# Single substitutions in a nanobody against a BrnT family toxin

The target was a bacterial BrnT family toxin.

Target sequence: MEFEWDEEKNTANQRKHQISFEEATEVFCYPTHETVDSRLEYGEERFIVIGRNSKMLILTVVYTEREARIRIISARRANKQEERLYYEYCTQTY

Starting nanobody, numbered sequentially along the chain: EVQLLESGGGEVQPGGSLRLSCAASGFTVSSRTMSWYRQAPGKQREWVSTIMILGITHYAESVKGRFTISRDNAKNTLYLQMSSLRAEDTAVYYCAKGKGFGAFIHPSDYDYWGQGTLVTVKP

Folding the sequences together gives this model.
């Protein structure tokens, strides 16, 4: 199982959001809250994951699956509402 | 068609060990988040352990240090090695396939479930 991305998009994401796609992959190492992104874009399904990195930053990462690989589309710091959703998800008892 | 088939359950004395297996078909076990859940009689289904696509594992506090989740990609099989078993571990154990790749801890994040295998730890 591998991660992939467009390197030009990775560079642009770092300039805009100060988050690299390499760093964004860390969210998959910790609990995540995930939904499907069904906005008006054509093409494959996209997933929106709220997770944390190793430095306790909460990130919102958009990705898709391609041939058993995870393709990272964008990554940014979560806003306050997303952070609250993430912590609520992580503290629910099952 | 996605199918999950658990096996390896049975009766065991307290302190004993069992290895549960979950044979998967219709997908590759390393391509999605996979978990074990259990349900004791009269109780709600309880999360036991998760293995993520990168091989990172998570455990419920009640089983940490006693249970080990793993997978064998060549056999397309998920495992739960259980040791130091206690009466409270008596339950039907289920494997579950995640809807995606995240570290899912809620049952609603899983779209396919096996039929379960019974583990009984004698008093």

All structures and outcomes here came from computational prediction of the interface, and none was confirmed by experiment.

## 1. G102→I

The first substitution put a branched hydrophobic side chain on G102 in the nanobody's CDR3, which only grazed target T32 and E34. Against the target, the G102→I mutant was predicted to perform worse than the working design, at that point the starting sequence. The model could not place it reliably, so there were no new contacts to read. Isoleucine may have needed more room than the site offered.

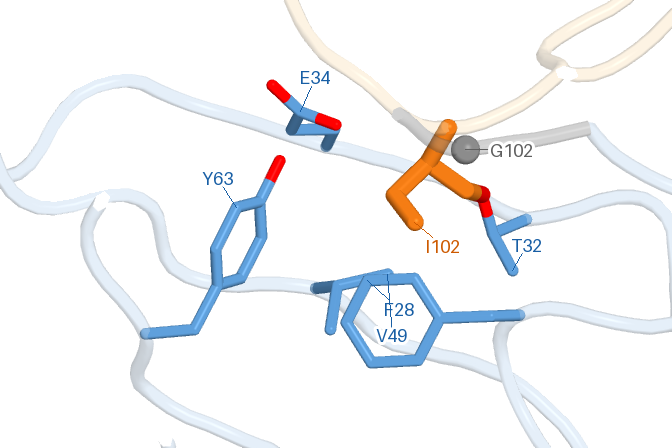
G102→I near target F28, T32, E34, V49 and Y63, with the old side chain in gray, the new one in orange and target residues in blue. These views use one predicted model apiece and draw its polar contacts as dashes; the text follows the consensus of the predictions, so the two can differ.

## 2. R32→K

In CDR1, R32 made marginal contact with target E65. With R32→K in place, predicted binding was weaker than for the working design, and no dependable binding geometry emerged. Lysine kept the positive charge, so the reach or hydrogen-bonding pattern of the guanidinium group probably mattered too.

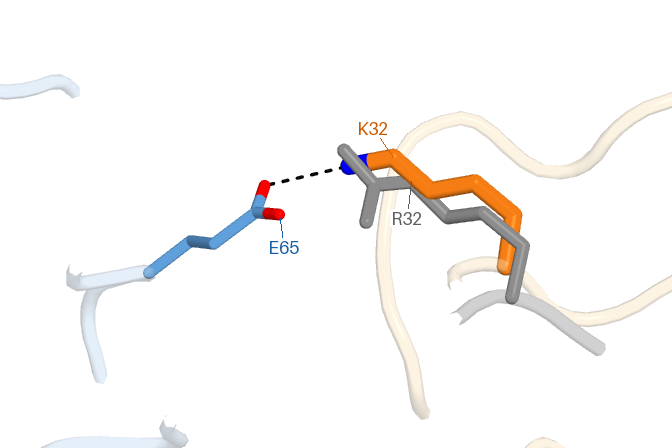
R32→K beside target E65.

## 3. F101→A

F101 in CDR3 laid its ring against target Y63, E65 and I70, while its backbone hydrogen-bonded to Y63. Computed binding strength for the F101→A mutant was far higher, and it became the working design.

A101 kept the backbone bond and nestled against target F28 and Y63. Elsewhere in the binder, I53 and L54 gained contact with target F28, and framework W47 met target Y94, while I53 left target I70 and I105 left target C90. Removing the ring probably let the nanobody settle differently, gathering several nonpolar side chains around F28.

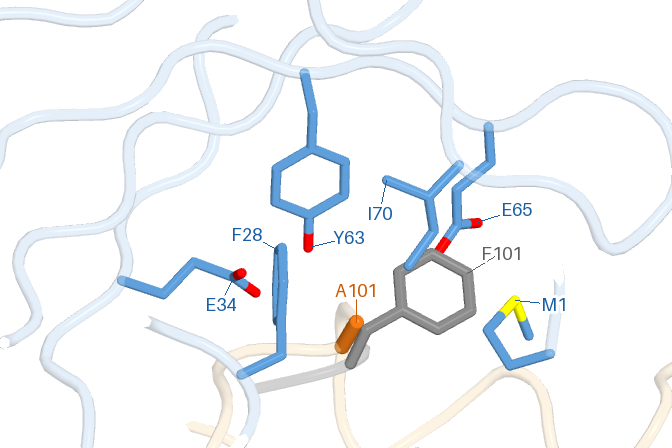
F101→A among target M1, F28, E34, Y63, E65 and I70.

## 4. F104→V

In the new working design, F104 of CDR3 rested on target P31. The F104→V form was predicted to perform far worse, and its position on the target was uncertain. Aromatic rings stack well on proline, and a short, β-branched valine likely could not cover the same surface.

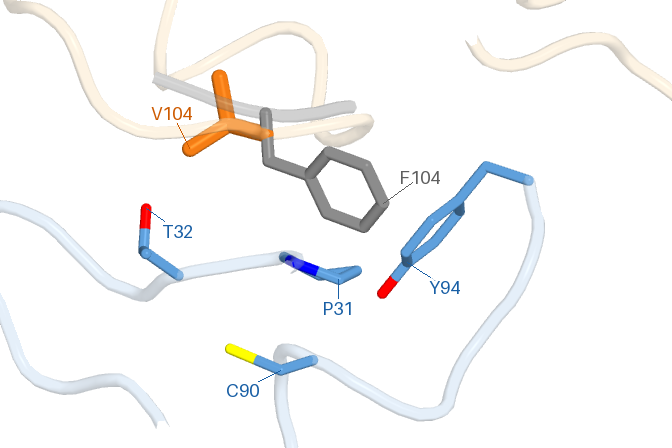
F104→V with target P31, T32, C90 and Y94.

## 5. H58→L

H58 in CDR2 also leaned on target P31. With H58→L in place, modelled binding was much weaker than for the working design. There was no trustworthy complex to inspect, but the result suggested that hydrophobicity alone could not replace a flat ring against this proline.

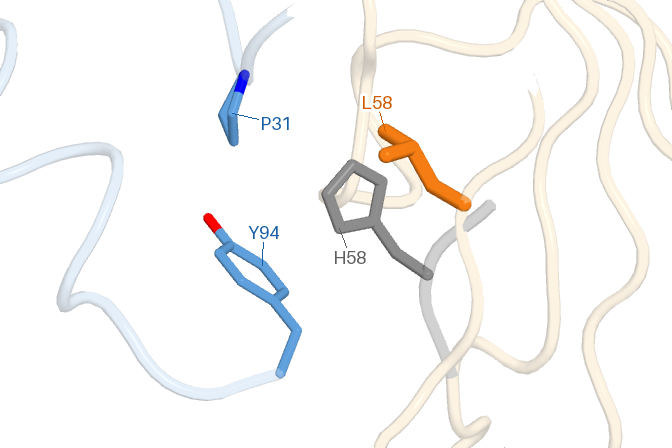
H58→L next to target P31 and Y94.

## 6. G102→S

With alanine at 101, the backbone of binder G102 hydrogen-bonded to target T32 and E34. Predicted binding strength for the G102→S mutant was far lower than for the working design.

The serine touched target F28 and T32, kept a backbone bond to T32, and made side-chain bonds to T32 and E34. A few contacts appeared elsewhere, but binder H58 came off target P31, K99 came off target V36, and G100 lost its backbone bond to target E34. Accommodating even a small side chain apparently displaced the loop, at a cost the new hydrogen bonds did not repay.

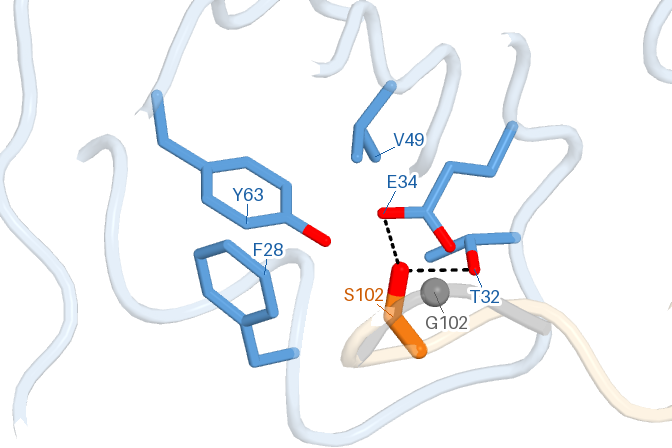
G102→S amid target F28, T32, E34, V49 and Y63.

## 7. A101→K

Binder A101 sat against target F28 and Y63, with its backbone bonded to Y63. Against the target, the A101→K form was computed to do far worse than the working design.

The lysine formed a salt bridge with target E65 and lay along Y63, E65 and I70, much as the original phenylalanine had. Its backbone now bonded to target E34, while binder G100 lost its bond there and I53 lost target F28. The ion pair seemed poor compensation for the seating that a small residue allowed.

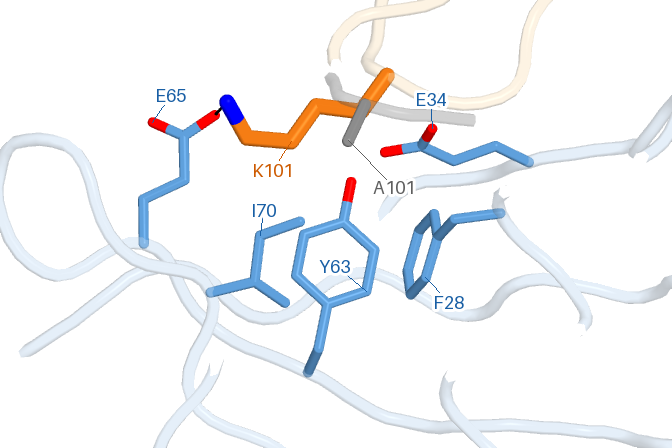
A101→K with target F28, E34, Y63, E65 and I70.

## 8. G102→N

This substitution added a polar amide at binder G102, whose backbone held target T32 and E34. With G102→N in place, binding was expected to be far weaker than for the working design, and the model found no convincing arrangement. Asparagine tolerates some backbone conformations typical of glycine, so the result hinted that space was limiting.

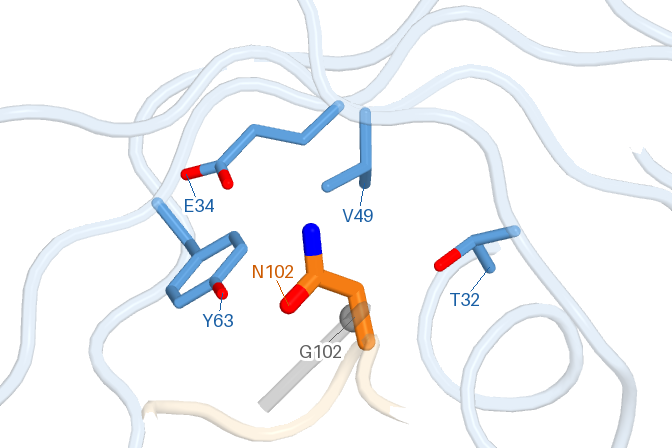
G102→N near target T32, E34, V49 and Y63.

## 9. R32→W

In the working design, binder R32 formed a salt bridge with target E65. Modelled binding strength for the R32→W mutant was far lower, and the complex could not be placed with confidence. Tryptophan removed the charge and brought a bulky ring, presumably a poor partner for the carboxylate.

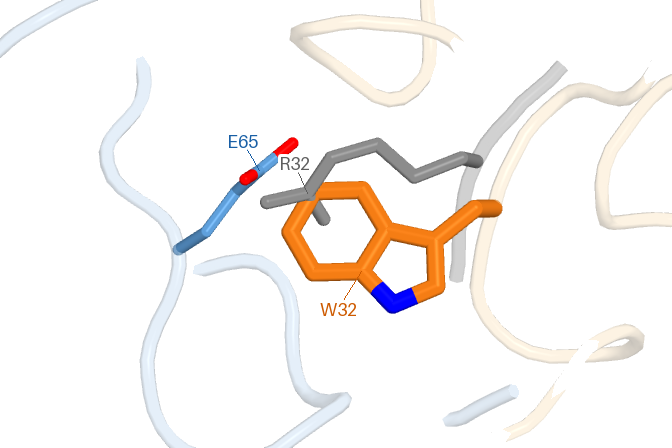
R32→W beside target E65.

## 10. I105→L

I105 in CDR3 lay against target Y94. The I105→L form, with the same volume but different branching, was predicted to perform worse than the working design.

Leucine instead contacted target P31, Y89 and C90, with a backbone bond to Y89. Binder M52 reached target Y30, and G102 and A103 gained backbone bonds to target T32. However, binder H58, K99 and G100 lost the same contacts as in the serine mutant, suggesting a similar unfavorable shift of the loop.

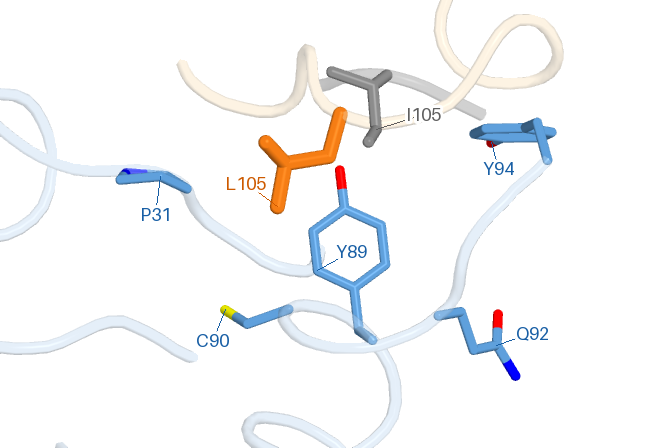
I105→L among target P31, Y89, C90, Q92 and Y94.

## 11. G102→H

Here an imidazole ring was added at binder G102, where the main chain bonded to target T32 and E34. With G102→H in place, computed binding was far weaker than for the working design. No reliable pose resulted. Hydrophobic, polar and aromatic replacements had all ranked below glycine, most simply explained by a backbone lying too close to the target to carry a side chain comfortably.

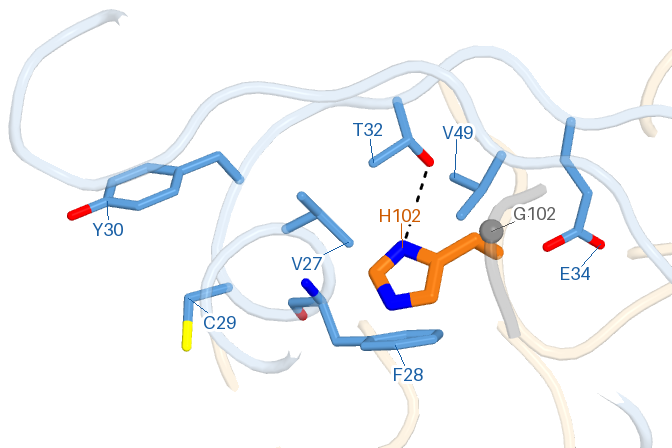
G102→H with target V27, F28, C29, Y30, T32, E34 and V49.

## 12. A101→W

The methyl group of binder A101, tucked against target F28 and Y63, was exchanged for an indole. Predicted binding strength for A101→W fell far below that of the working design, and the docking was too uncertain to interpret. Together with phenylalanine and lysine, tryptophan pointed to a size limit at this position.

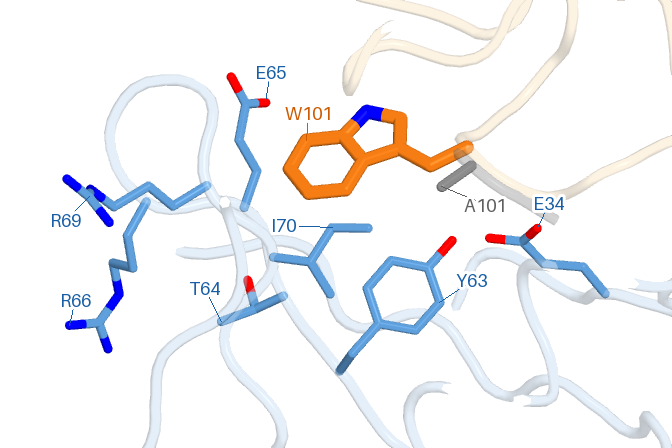
A101→W near target E34, Y63, T64, E65, R66, R69 and I70.

## 13. H58→F

Binder H58 presented its imidazole to target P31. Against the target, the H58→F form was predicted to perform better, and it became the working design, with A101 retained.

F58 still lay on P31, and the only other change in contacts was the loss of a hydrogen bond from binder H106 to the backbone of target Y89. The contacts alone therefore did not explain the gain. Phenylalanine plausibly kept the flat face that leucine lacked while offering proline a less polar surface than histidine did.

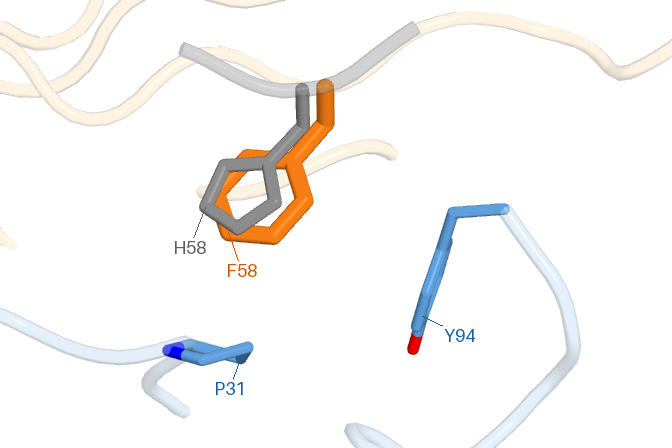
H58→F next to target P31 and Y94.

## 14. I105→F

Binder I105 still rested against target Y94. With I105→F in place, modelled binding was weaker than for the working design. The ring contacted target T93 instead of Y94. Both replacements at this position had given up Y94, suggesting that isoleucine's shape was well suited to holding that tyrosine.

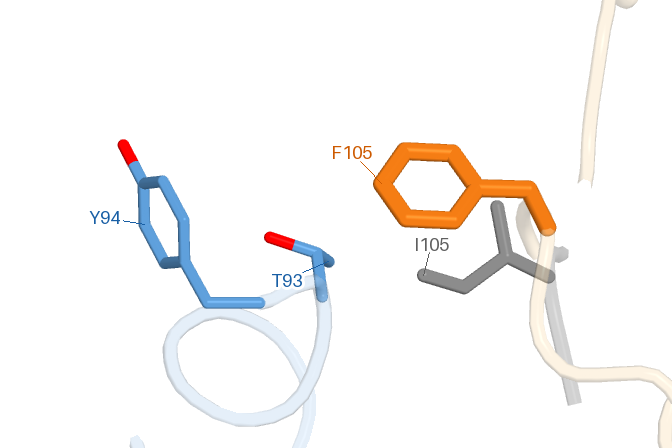
I105→F beside target T93 and Y94.

## 15. A103→I

A103 in CDR3 only brushed target T32 and E34. Computed binding strength for the A103→I mutant was far lower than for the working design.

The isoleucine pressed against target E34, and a backbone bond to that glutamate passed from binder G100 to A101. Binder D109 also lost its hydrogen bond to target Y89. The extra bulk probably pushed the loop out of position, so light contact had not meant spare room.

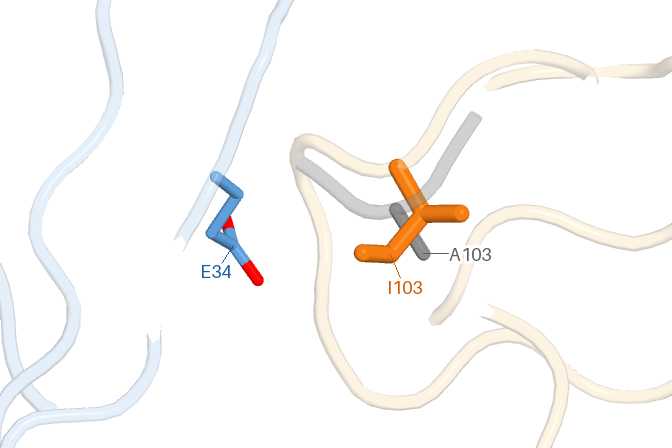
A103→I beside target E34.

## 16. K99→R

K99 in CDR3 made only glancing contact with target E34 and F47. The K99→R form was predicted to perform on a par with the working design and was not carried forward. Arginine skimmed the same two residues, consistent with a peripheral position that accepted either long cationic side chain.

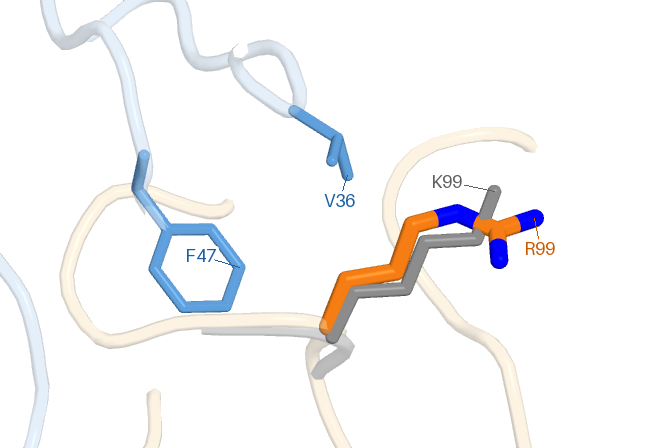
K99→R near target V36 and F47.

## The final design and what the target wants

The best design carried F101→A and H58→F. It was predicted to bind far better than the starting nanobody, and its interface was modelled with confidence.

Final sequence: EVQLLESGGGEVQPGGSLRLSCAASGFTVSSRTMSWYRQAPGKQREWVSTIMILGITFYAESVKGRFTISRDNAKNTLYLQMSSLRAEDTAVYYCAKGKGAGAFIHPSDYDYWGQGTLVTVKP

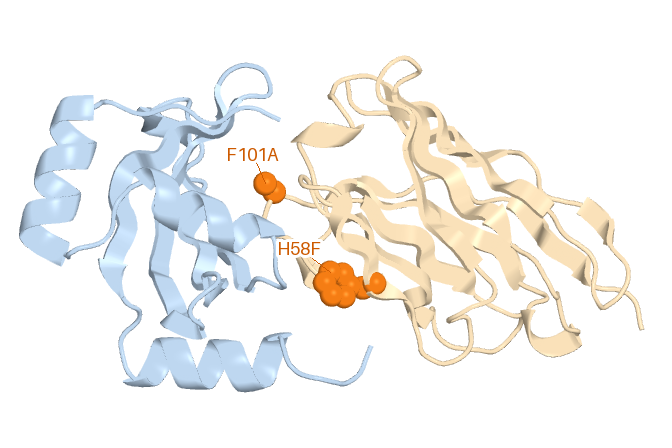
The final complex, with the target in pale blue, the binder in pale orange and the side chains from F101→A and H58→F as orange spheres.

The predictions favored a compact CDR3 stretch that bound largely through its backbone: G100 to target E34, A101 to Y63, and G102 to T32 and E34. They preferred alanine at 101 and 103 and glycine at 102.

Around that stretch they favored nonpolar side chains of the appropriate shape. Binder F58 and F104 supplied aromatic faces for target P31, with F104 also reaching Y89 and Y94, and isoleucine at 105 suited target Y94. Binder I53, L54 and I56 together covered target M1, F3, F28 and C29, while W47 met target Y94 and H106 and D109 met target Y89, although none of these six positions was varied. Arginine was preferred at binder position 32, opposite target E65, and either lysine or arginine served at 99.

The predictions argued against bulk at 101 to 103 and against aliphatic replacements for the rings at 58 and 104. New local contacts, even a salt bridge, did not pay off in any mutant that gave up the backbone bond from binder G100 to target E34.